A glutamate sits among the greasy side chains of the site we are looking at, offering a binder both its charge and its backbone. It belongs to our target, a cyclic nucleotide-binding domain-containing protein from Actinomycetota.

Here is the target: MDAERPAAFRAVCPFRLVADEDLAQLDRETTTTDVAAGTVLFAEGDPADGVSTVLEGSVEVLKQGRVLATLGPGSVLGELSLFVASGSRTATARASSPVRLVTWHAADVRGRLARQERLATAIVADTAFVLADRLDRRTQDVLTLLRAAGTRLSVADLEHFRGRAVG

And here is our starting minibinder, 73 residues long: MKLSDVVEYQLSKFDTLELYLEALIKLSSDKKLINWSKKIIKKIKEQKKNSKSYDADTINSIPDEDLTKFLSN

Backbone model:
């Protein structure tokens, strides 16, 4: 076990929901990696197994040369790997700054989930919370882009959707 | 960058999230987590039936600020 994990690891997926007694096991089953700006973490078409959380820095997600998202600390990438055995990456991930990542391996977590181990459930739940939280932040980005792109949508359409409560 | 590519990428995240939520429903023994997962899946499925404008409304409708409270009840 690495005795030197920063307290910030405890604040990010997949460590947030793990029972204290399982932390040492999760630490042994994750890998921390540091990469330089410009590093391609994986390319579209590459074999997929790892799911990573950004601990520090910024990662761009690209498809066919176009940036689709920028991911900062706390963000997760490669998360589809849990459910697609022997799959390929569907996008390219590239460090746009120096980046530190923590990575867990989908095959290992799938096995634990099939055995209904609480460690796997904690990892899956933590990841689901990150993905659900991300959807809310993306709403404002999409609305901003729609406004900048002009008025293909009517003002009434935008106000109707903006006016709905986030419950 | 094309707005349609960004929207398509964001919609693919709904699909991935559904897979995670379905796994939690099938395999978790935590009733609060199961109920939360079912609620989110229902909202996602309702909203995926519609246009891009409805997709923006879907994102606005998902309750994400109470995740900690949901788990701590």

Every structure and every verdict on binding here is computed, not measured. Each mutant is made from the best design so far, which we call the parent.

## Mutant 1

We begin with S28D and W36L. The binder's Ser28, in a loop, grazes the target's Thr121, while Trp36, on helix 2, lies against the target's Ala128, Phe129 and Ala132. In this binder, the pair sharply reduces predicted binding. No reliable pose emerges. Leucine may be too small to replace the tryptophan ring, but the aspartate could also be responsible.

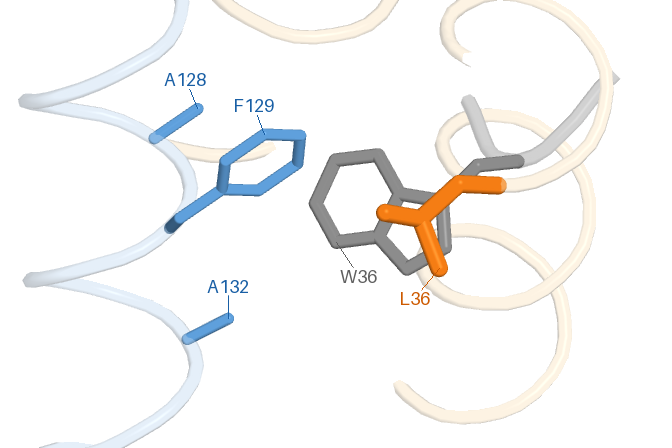
W36L beside the target's Ala128, Phe129 and Ala132, with the old side chain gray, the new one orange and target residues blue. These views use one predicted model apiece and draw its polar contacts as dashes; a bond that most other predictions lack is treated as absent in the text.

## Mutant 2

D57I, on helix 3, and P63H, in a loop, replace residues with no lasting target contact. Taken together, they appear to disfavor binding in the model. Ile57 just reaches the target's Thr139 and the pose shifts, but the contacts offer no clear explanation.

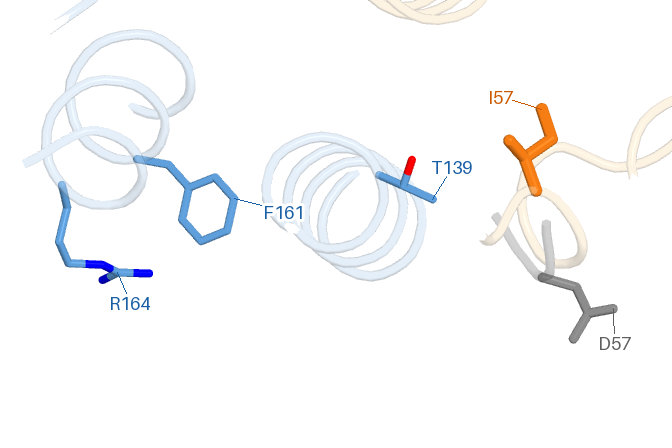
D57I with the target's Thr139, Phe161 and Arg164.

## Mutant 3

Q10R and L17E both fall on helix 1. Gln10 brushes the target's Leu135, Arg138 and Val142, and Leu17 nestles against its Ala128, Leu131 and Ala132. In terms of predicted binding, this is a long step backward. The binder cannot be placed with confidence. Burying a charge in that nonpolar patch is a likely cause, though we cannot separate the edits.

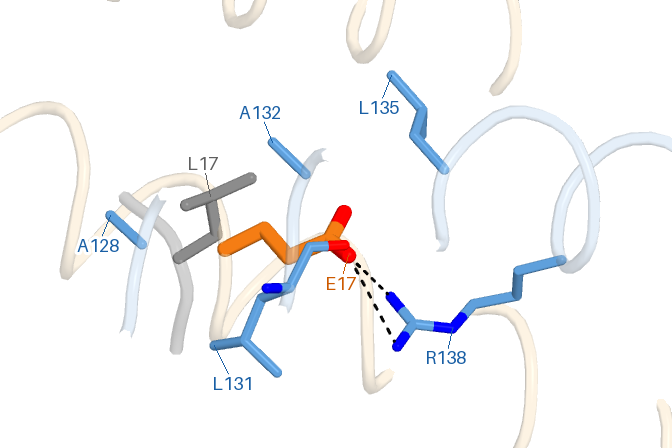
L17E among the target's Ala128, Leu131, Ala132 and Leu135.

## Mutant 4

N50E changes a helix 2 asparagine that has no steady partner on the target. When it is modeled, the complex is stabilized. Glu50 rests on the target's Leu143 and forms a salt bridge with its Arg147, so extra reach and negative charge probably both help. This becomes the parent.

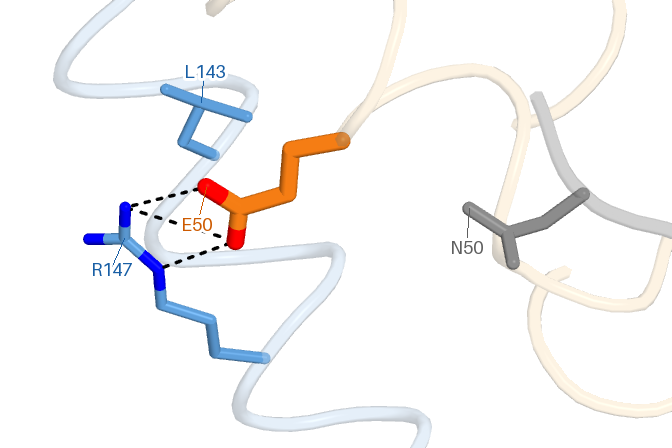
N50E near the target's Leu143 and Arg147, with the old binder laid onto the new pose.

## Mutant 5

Next come Y20V and L71M. Tyr20, on helix 1, hydrogen-bonds to the backbone of the target's Glu79, our opening glutamate, and fits among its Leu82, Phe83, Val124, Thr127 and Leu131. Leu71, on helix 4, meets the target's Arg138 and Leu145. The pair greatly weakens predicted binding. Met71 keeps both partners and adds the target's Asp141, whereas Val20 reaches only Phe83 and Ala128, suggesting an underfilled pocket.

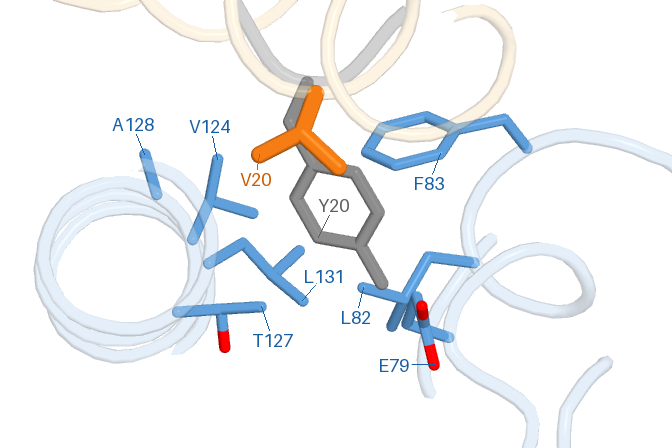
Y20V with target residues including Glu79, Phe83 and Ala128.

## Mutant 6

Y20F removes just the hydroxyl from that tyrosine. For this binder, predicted association is on par with the parent. Phe20 loses the hydrogen bond but keeps the same neighbors, so the ring seems to matter more than the hydroxyl. As with any tie, we keep the parent.

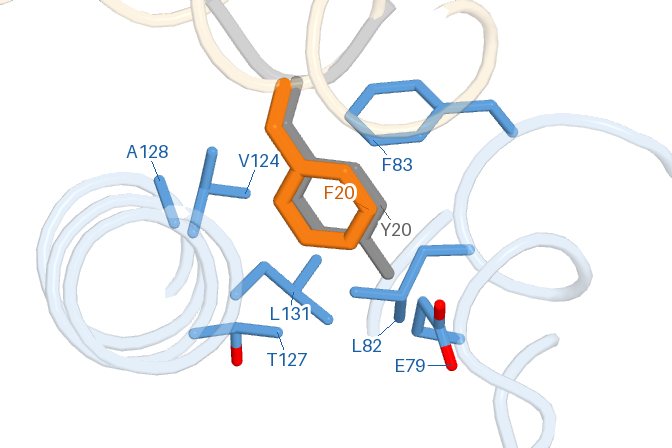
Y20F among the target's Glu79, Leu82, Phe83 and Leu131.

## Mutant 7

I59M alters a helix 3 residue that leans on the target's Leu146 and Ala149. In this binder, the edit does not appreciably alter predicted binding. Met59 holds Leu146 while the binder's Thr58 picks up Ala149, perhaps compensating.

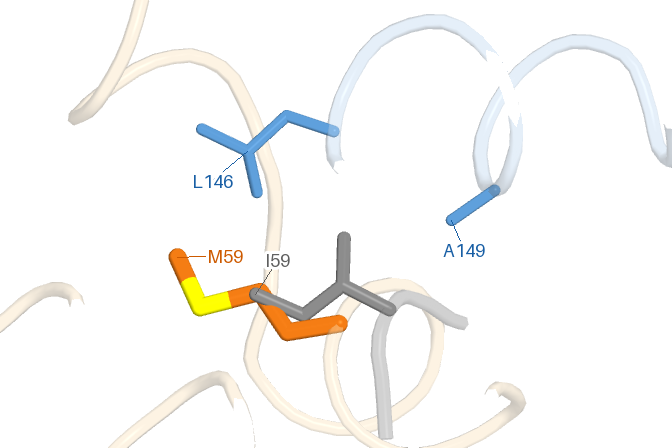
I59M beside the target's Leu146 and Ala149.

## Mutant 8

N73D puts an acidic side chain at the binder's tail, which skims the target's Glu159 and Arg162. Taken on its own, it appears binding-neutral in the model. Asp73 finds no stable partner, so this position probably contributes little.

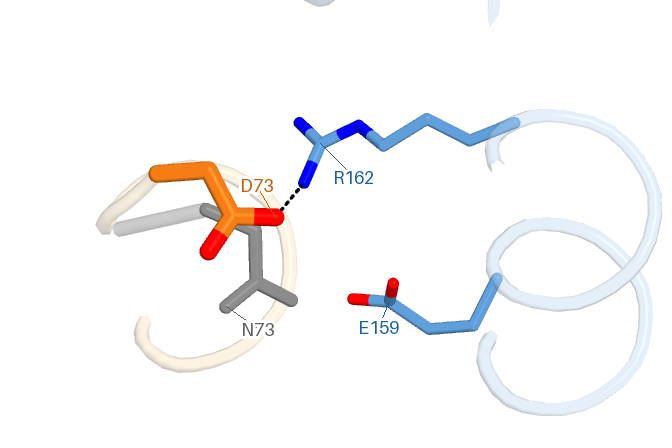
N73D with the target's Glu159 and Arg162.

## Mutant 9

L3W enlarges a helix 1 leucine that touches the target's Leu145 and Leu146. In terms of predicted binding, it is neither a gain nor a loss. Trp3 retains only Leu145, and the added bulk apparently buys nothing.

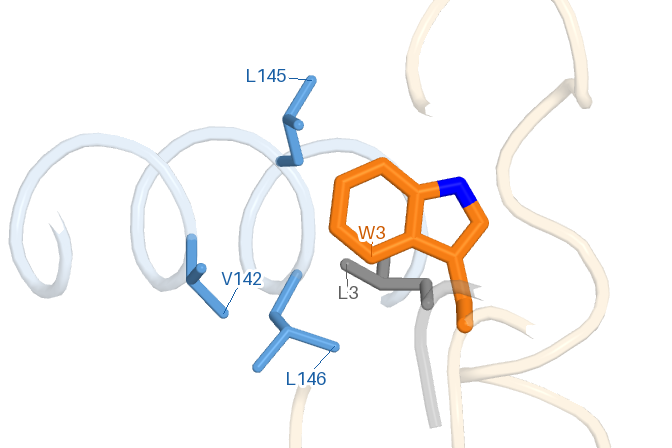
L3W near the target's Val142, Leu145 and Leu146.

## Mutant 10

Now take K13R and L24F, both on helix 1. Lys13 forms a salt bridge with the target's Glu79 and touches its Leu135, while Leu24 sits on its Val124 and Ala125. When the pair is modeled, the complex is strongly destabilized. Both new residues keep those partners, although the binder's Asp5 loses its bridge to the target's Arg66. Larger side chains may nudge the helix, but the local contacts do not explain such a drop.

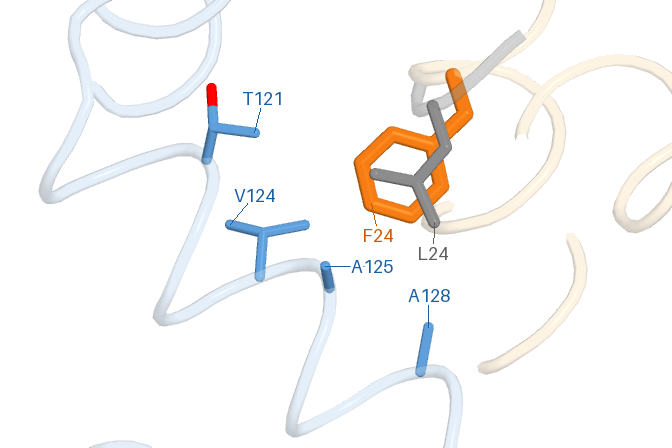
L24F with the target's Thr121, Val124, Ala125 and Ala128.

## Mutant 11

K13E reverses the charge facing the target's Glu79. The edit has essentially no effect on predicted binding. Glu13 lies near that like charge but pairs with the target's Arg134, so one salt bridge plausibly stands in for another.

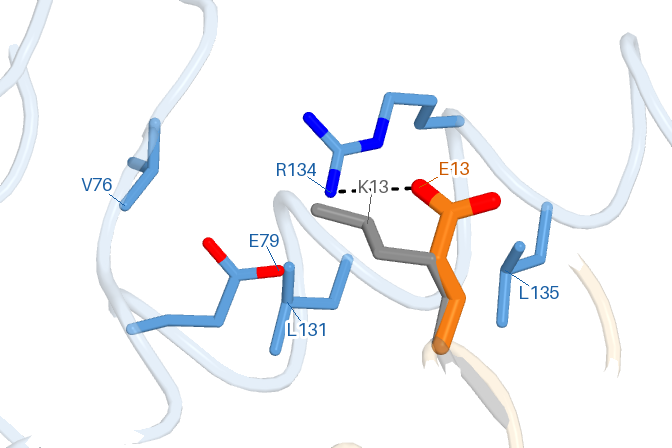
K13E with the target's Glu79, Arg134 and Leu135.

## Mutant 12

Y20L revisits the tyrosine's pocket, and L33F changes a helix 2 contact with the target's Ala125 and Phe129. For this binder, predicted association is heavily disfavored relative to the parent. Leu20 touches just the target's Phe83, Val124 and Ala128, and Phe33 makes no consistent contact. Either loss of packing could contribute.

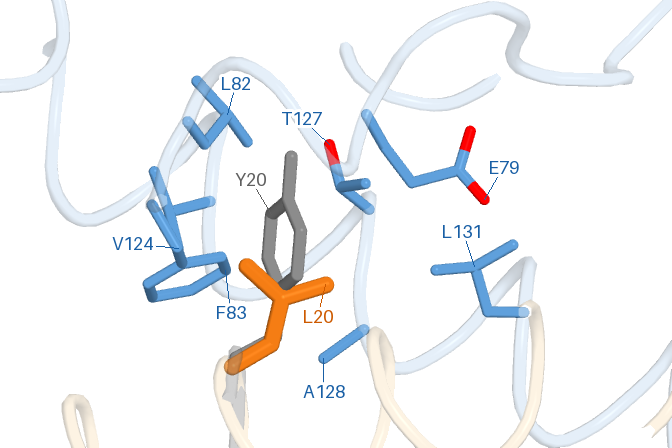
Y20L with target residues including Phe83, Val124 and Ala128.

## Mutant 13

L3R brings a charge to the position facing the target's Leu145 and Leu146. In this binder, it reduces predicted binding. Arg3 settles on neither leucine. Since tryptophan is tolerated, this spot seems to want a hydrophobic side chain.

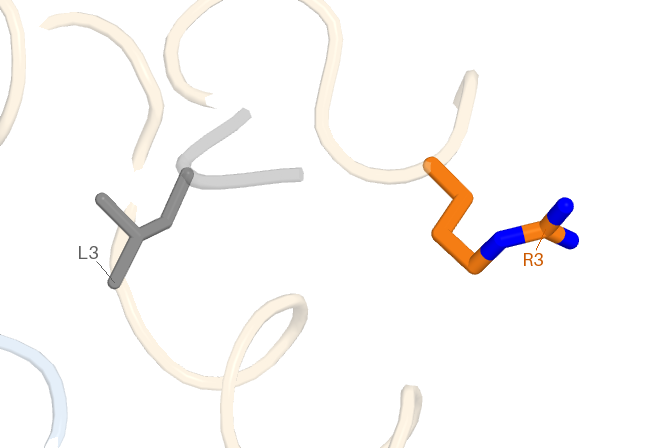
L3R, with the old binder laid onto the new pose and no target residue near enough to draw.

## Mutant 14

Y20M swaps the ring beside the target's Glu79 and Phe83 for a flexible chain. Taken on its own, it appears to disfavor binding in the model. Met20 reaches most of the pocket but loses the target's Leu82 and the hydrogen bond. Phenylalanine manages without that bond, so the missing ring is the likelier cause.

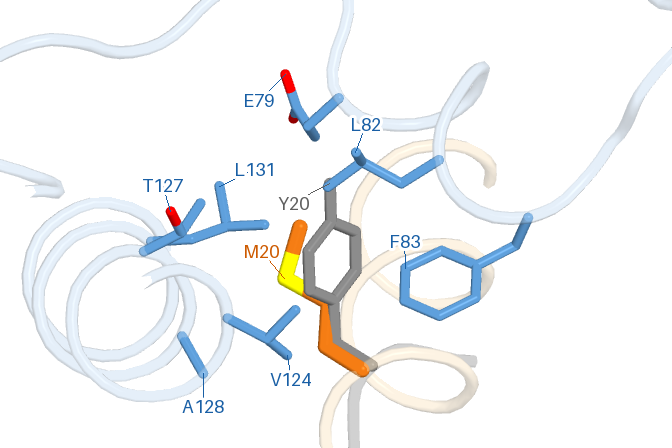
Y20M among the target's Glu79, Leu82, Phe83 and Val124.

## Mutant 15

Here we pair L27N with F70Y. Leu27, on helix 1, meets the target's Leu113 and Gln116. Phe70, on helix 4, lies along the target's Asp141, Leu145, Leu158, Glu159 and Arg162. In terms of predicted binding, this is a step backward. Asn27 stays on Leu113 and makes a backbone hydrogen bond to Gln116, while Tyr70 loses Asp141 and a backbone hydrogen bond to Arg162. Added polarity at either position might be the cost.

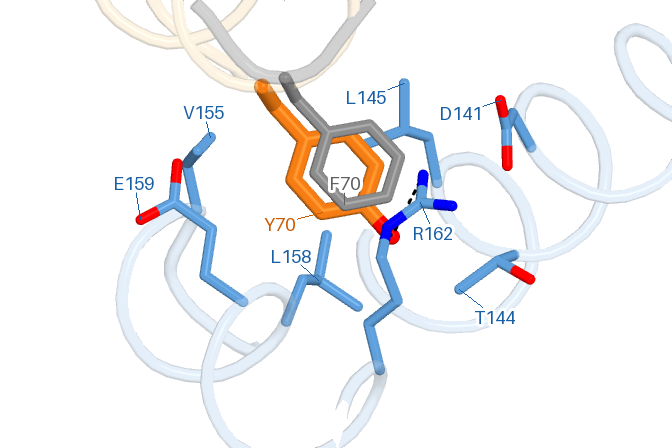
F70Y with the target's Asp141, Leu145, Leu158 and Arg162.

## Mutant 16

F70M changes that broadly contacting phenylalanine alone. When it is modeled, the complex is essentially unaffected. Met70 keeps only the target's Leu145, which suggests the ring's other contacts are dispensable.

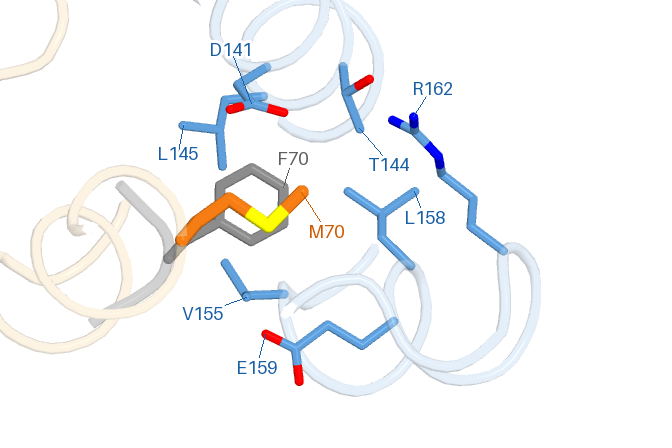
F70M with target residues including Leu145, Leu158 and Arg162.

## Mutant 17

S51L replaces a helix 2 serine that scarcely reaches the target's Leu143 and Leu146. The edit improves predicted binding. Leu51 presses against the target's Thr139 and Leu143, probably filling space that serine leaves empty, and the binder's Gln47 gains a hydrogen bond to the target's Asp136. We carry S51L forward alongside N50E.

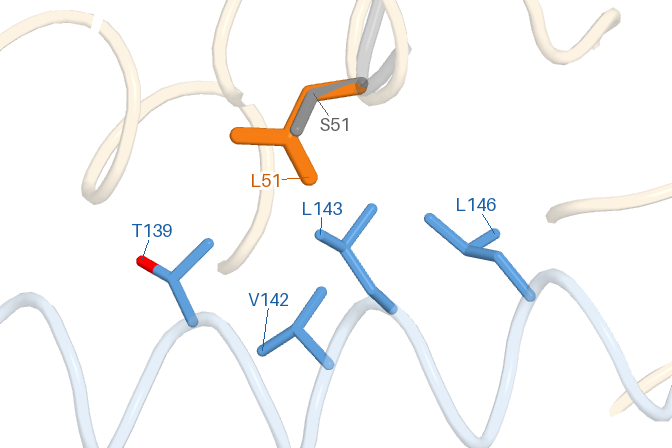
S51L beside the target's Thr139, Val142, Leu143 and Leu146.

## Mutant 18

F14S and L67V both shrink side chains. Phe14, on helix 1, covers the target's Leu135 and Thr139, and Leu67, on helix 4, lightly touches its Leu145. For this binder, predicted association is favored over the parent, so both edits stay. Val67 now sits against Leu145, while Ser14 only grazes Leu135. Less bulk may let the helices settle, but the contacts do not establish that, and neither edit can take the credit alone.

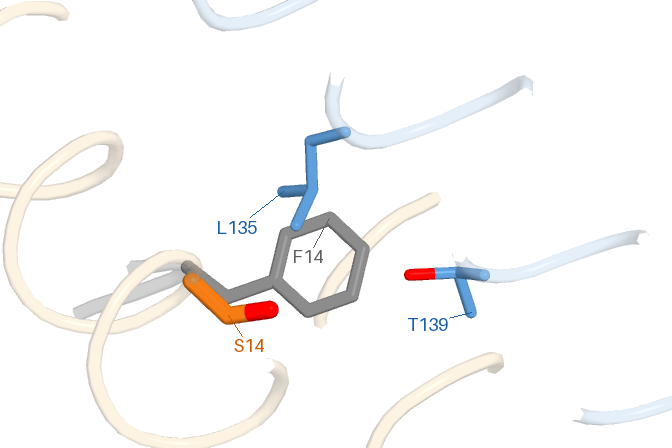
F14S with the target's Leu135 and Thr139.

## What this target wants

Our best design carries F14S, N50E, S51L and L67V, and its predicted binding is far better than that of the start.

Here is its sequence: MKLSDVVEYQLSKSDTLELYLEALIKLSSDKKLINWSKKIIKKIKEQKKELKSYDADTINSIPDEDVTKFLSN

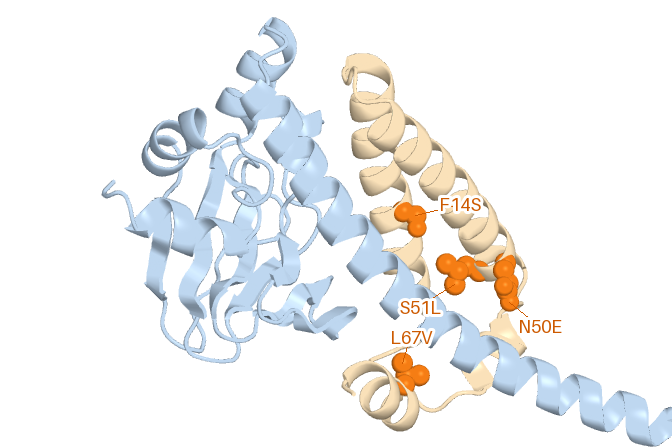
The whole final complex, with the target pale blue, the binder pale orange and side chains that differ from the start as orange spheres.

The predictions favor a hydrophobic face built around an aromatic ring, tyrosine or phenylalanine, at binder position 20, beside the target's Glu79 and Phe83. They also favor keeping the binder's Leu17, Leu24, Leu27, Leu33 and Trp36, though that evidence comes from paired edits. Farther along, they reward glutamate at position 50, facing the target's Arg147, and leucine at 51, against its Thr139 and Leu143. Serine at 14 and valine at 67 are favored as a pair.

Binder position 3 does best when hydrophobic, 13 accepts lysine or glutamate, and 59 and 70 tolerate methionine. What the predictions warn against is losing the ring at 20, putting arginine at 3 and, less certainly, burying a charge at 17, shrinking 36 or enlarging 24 and 33.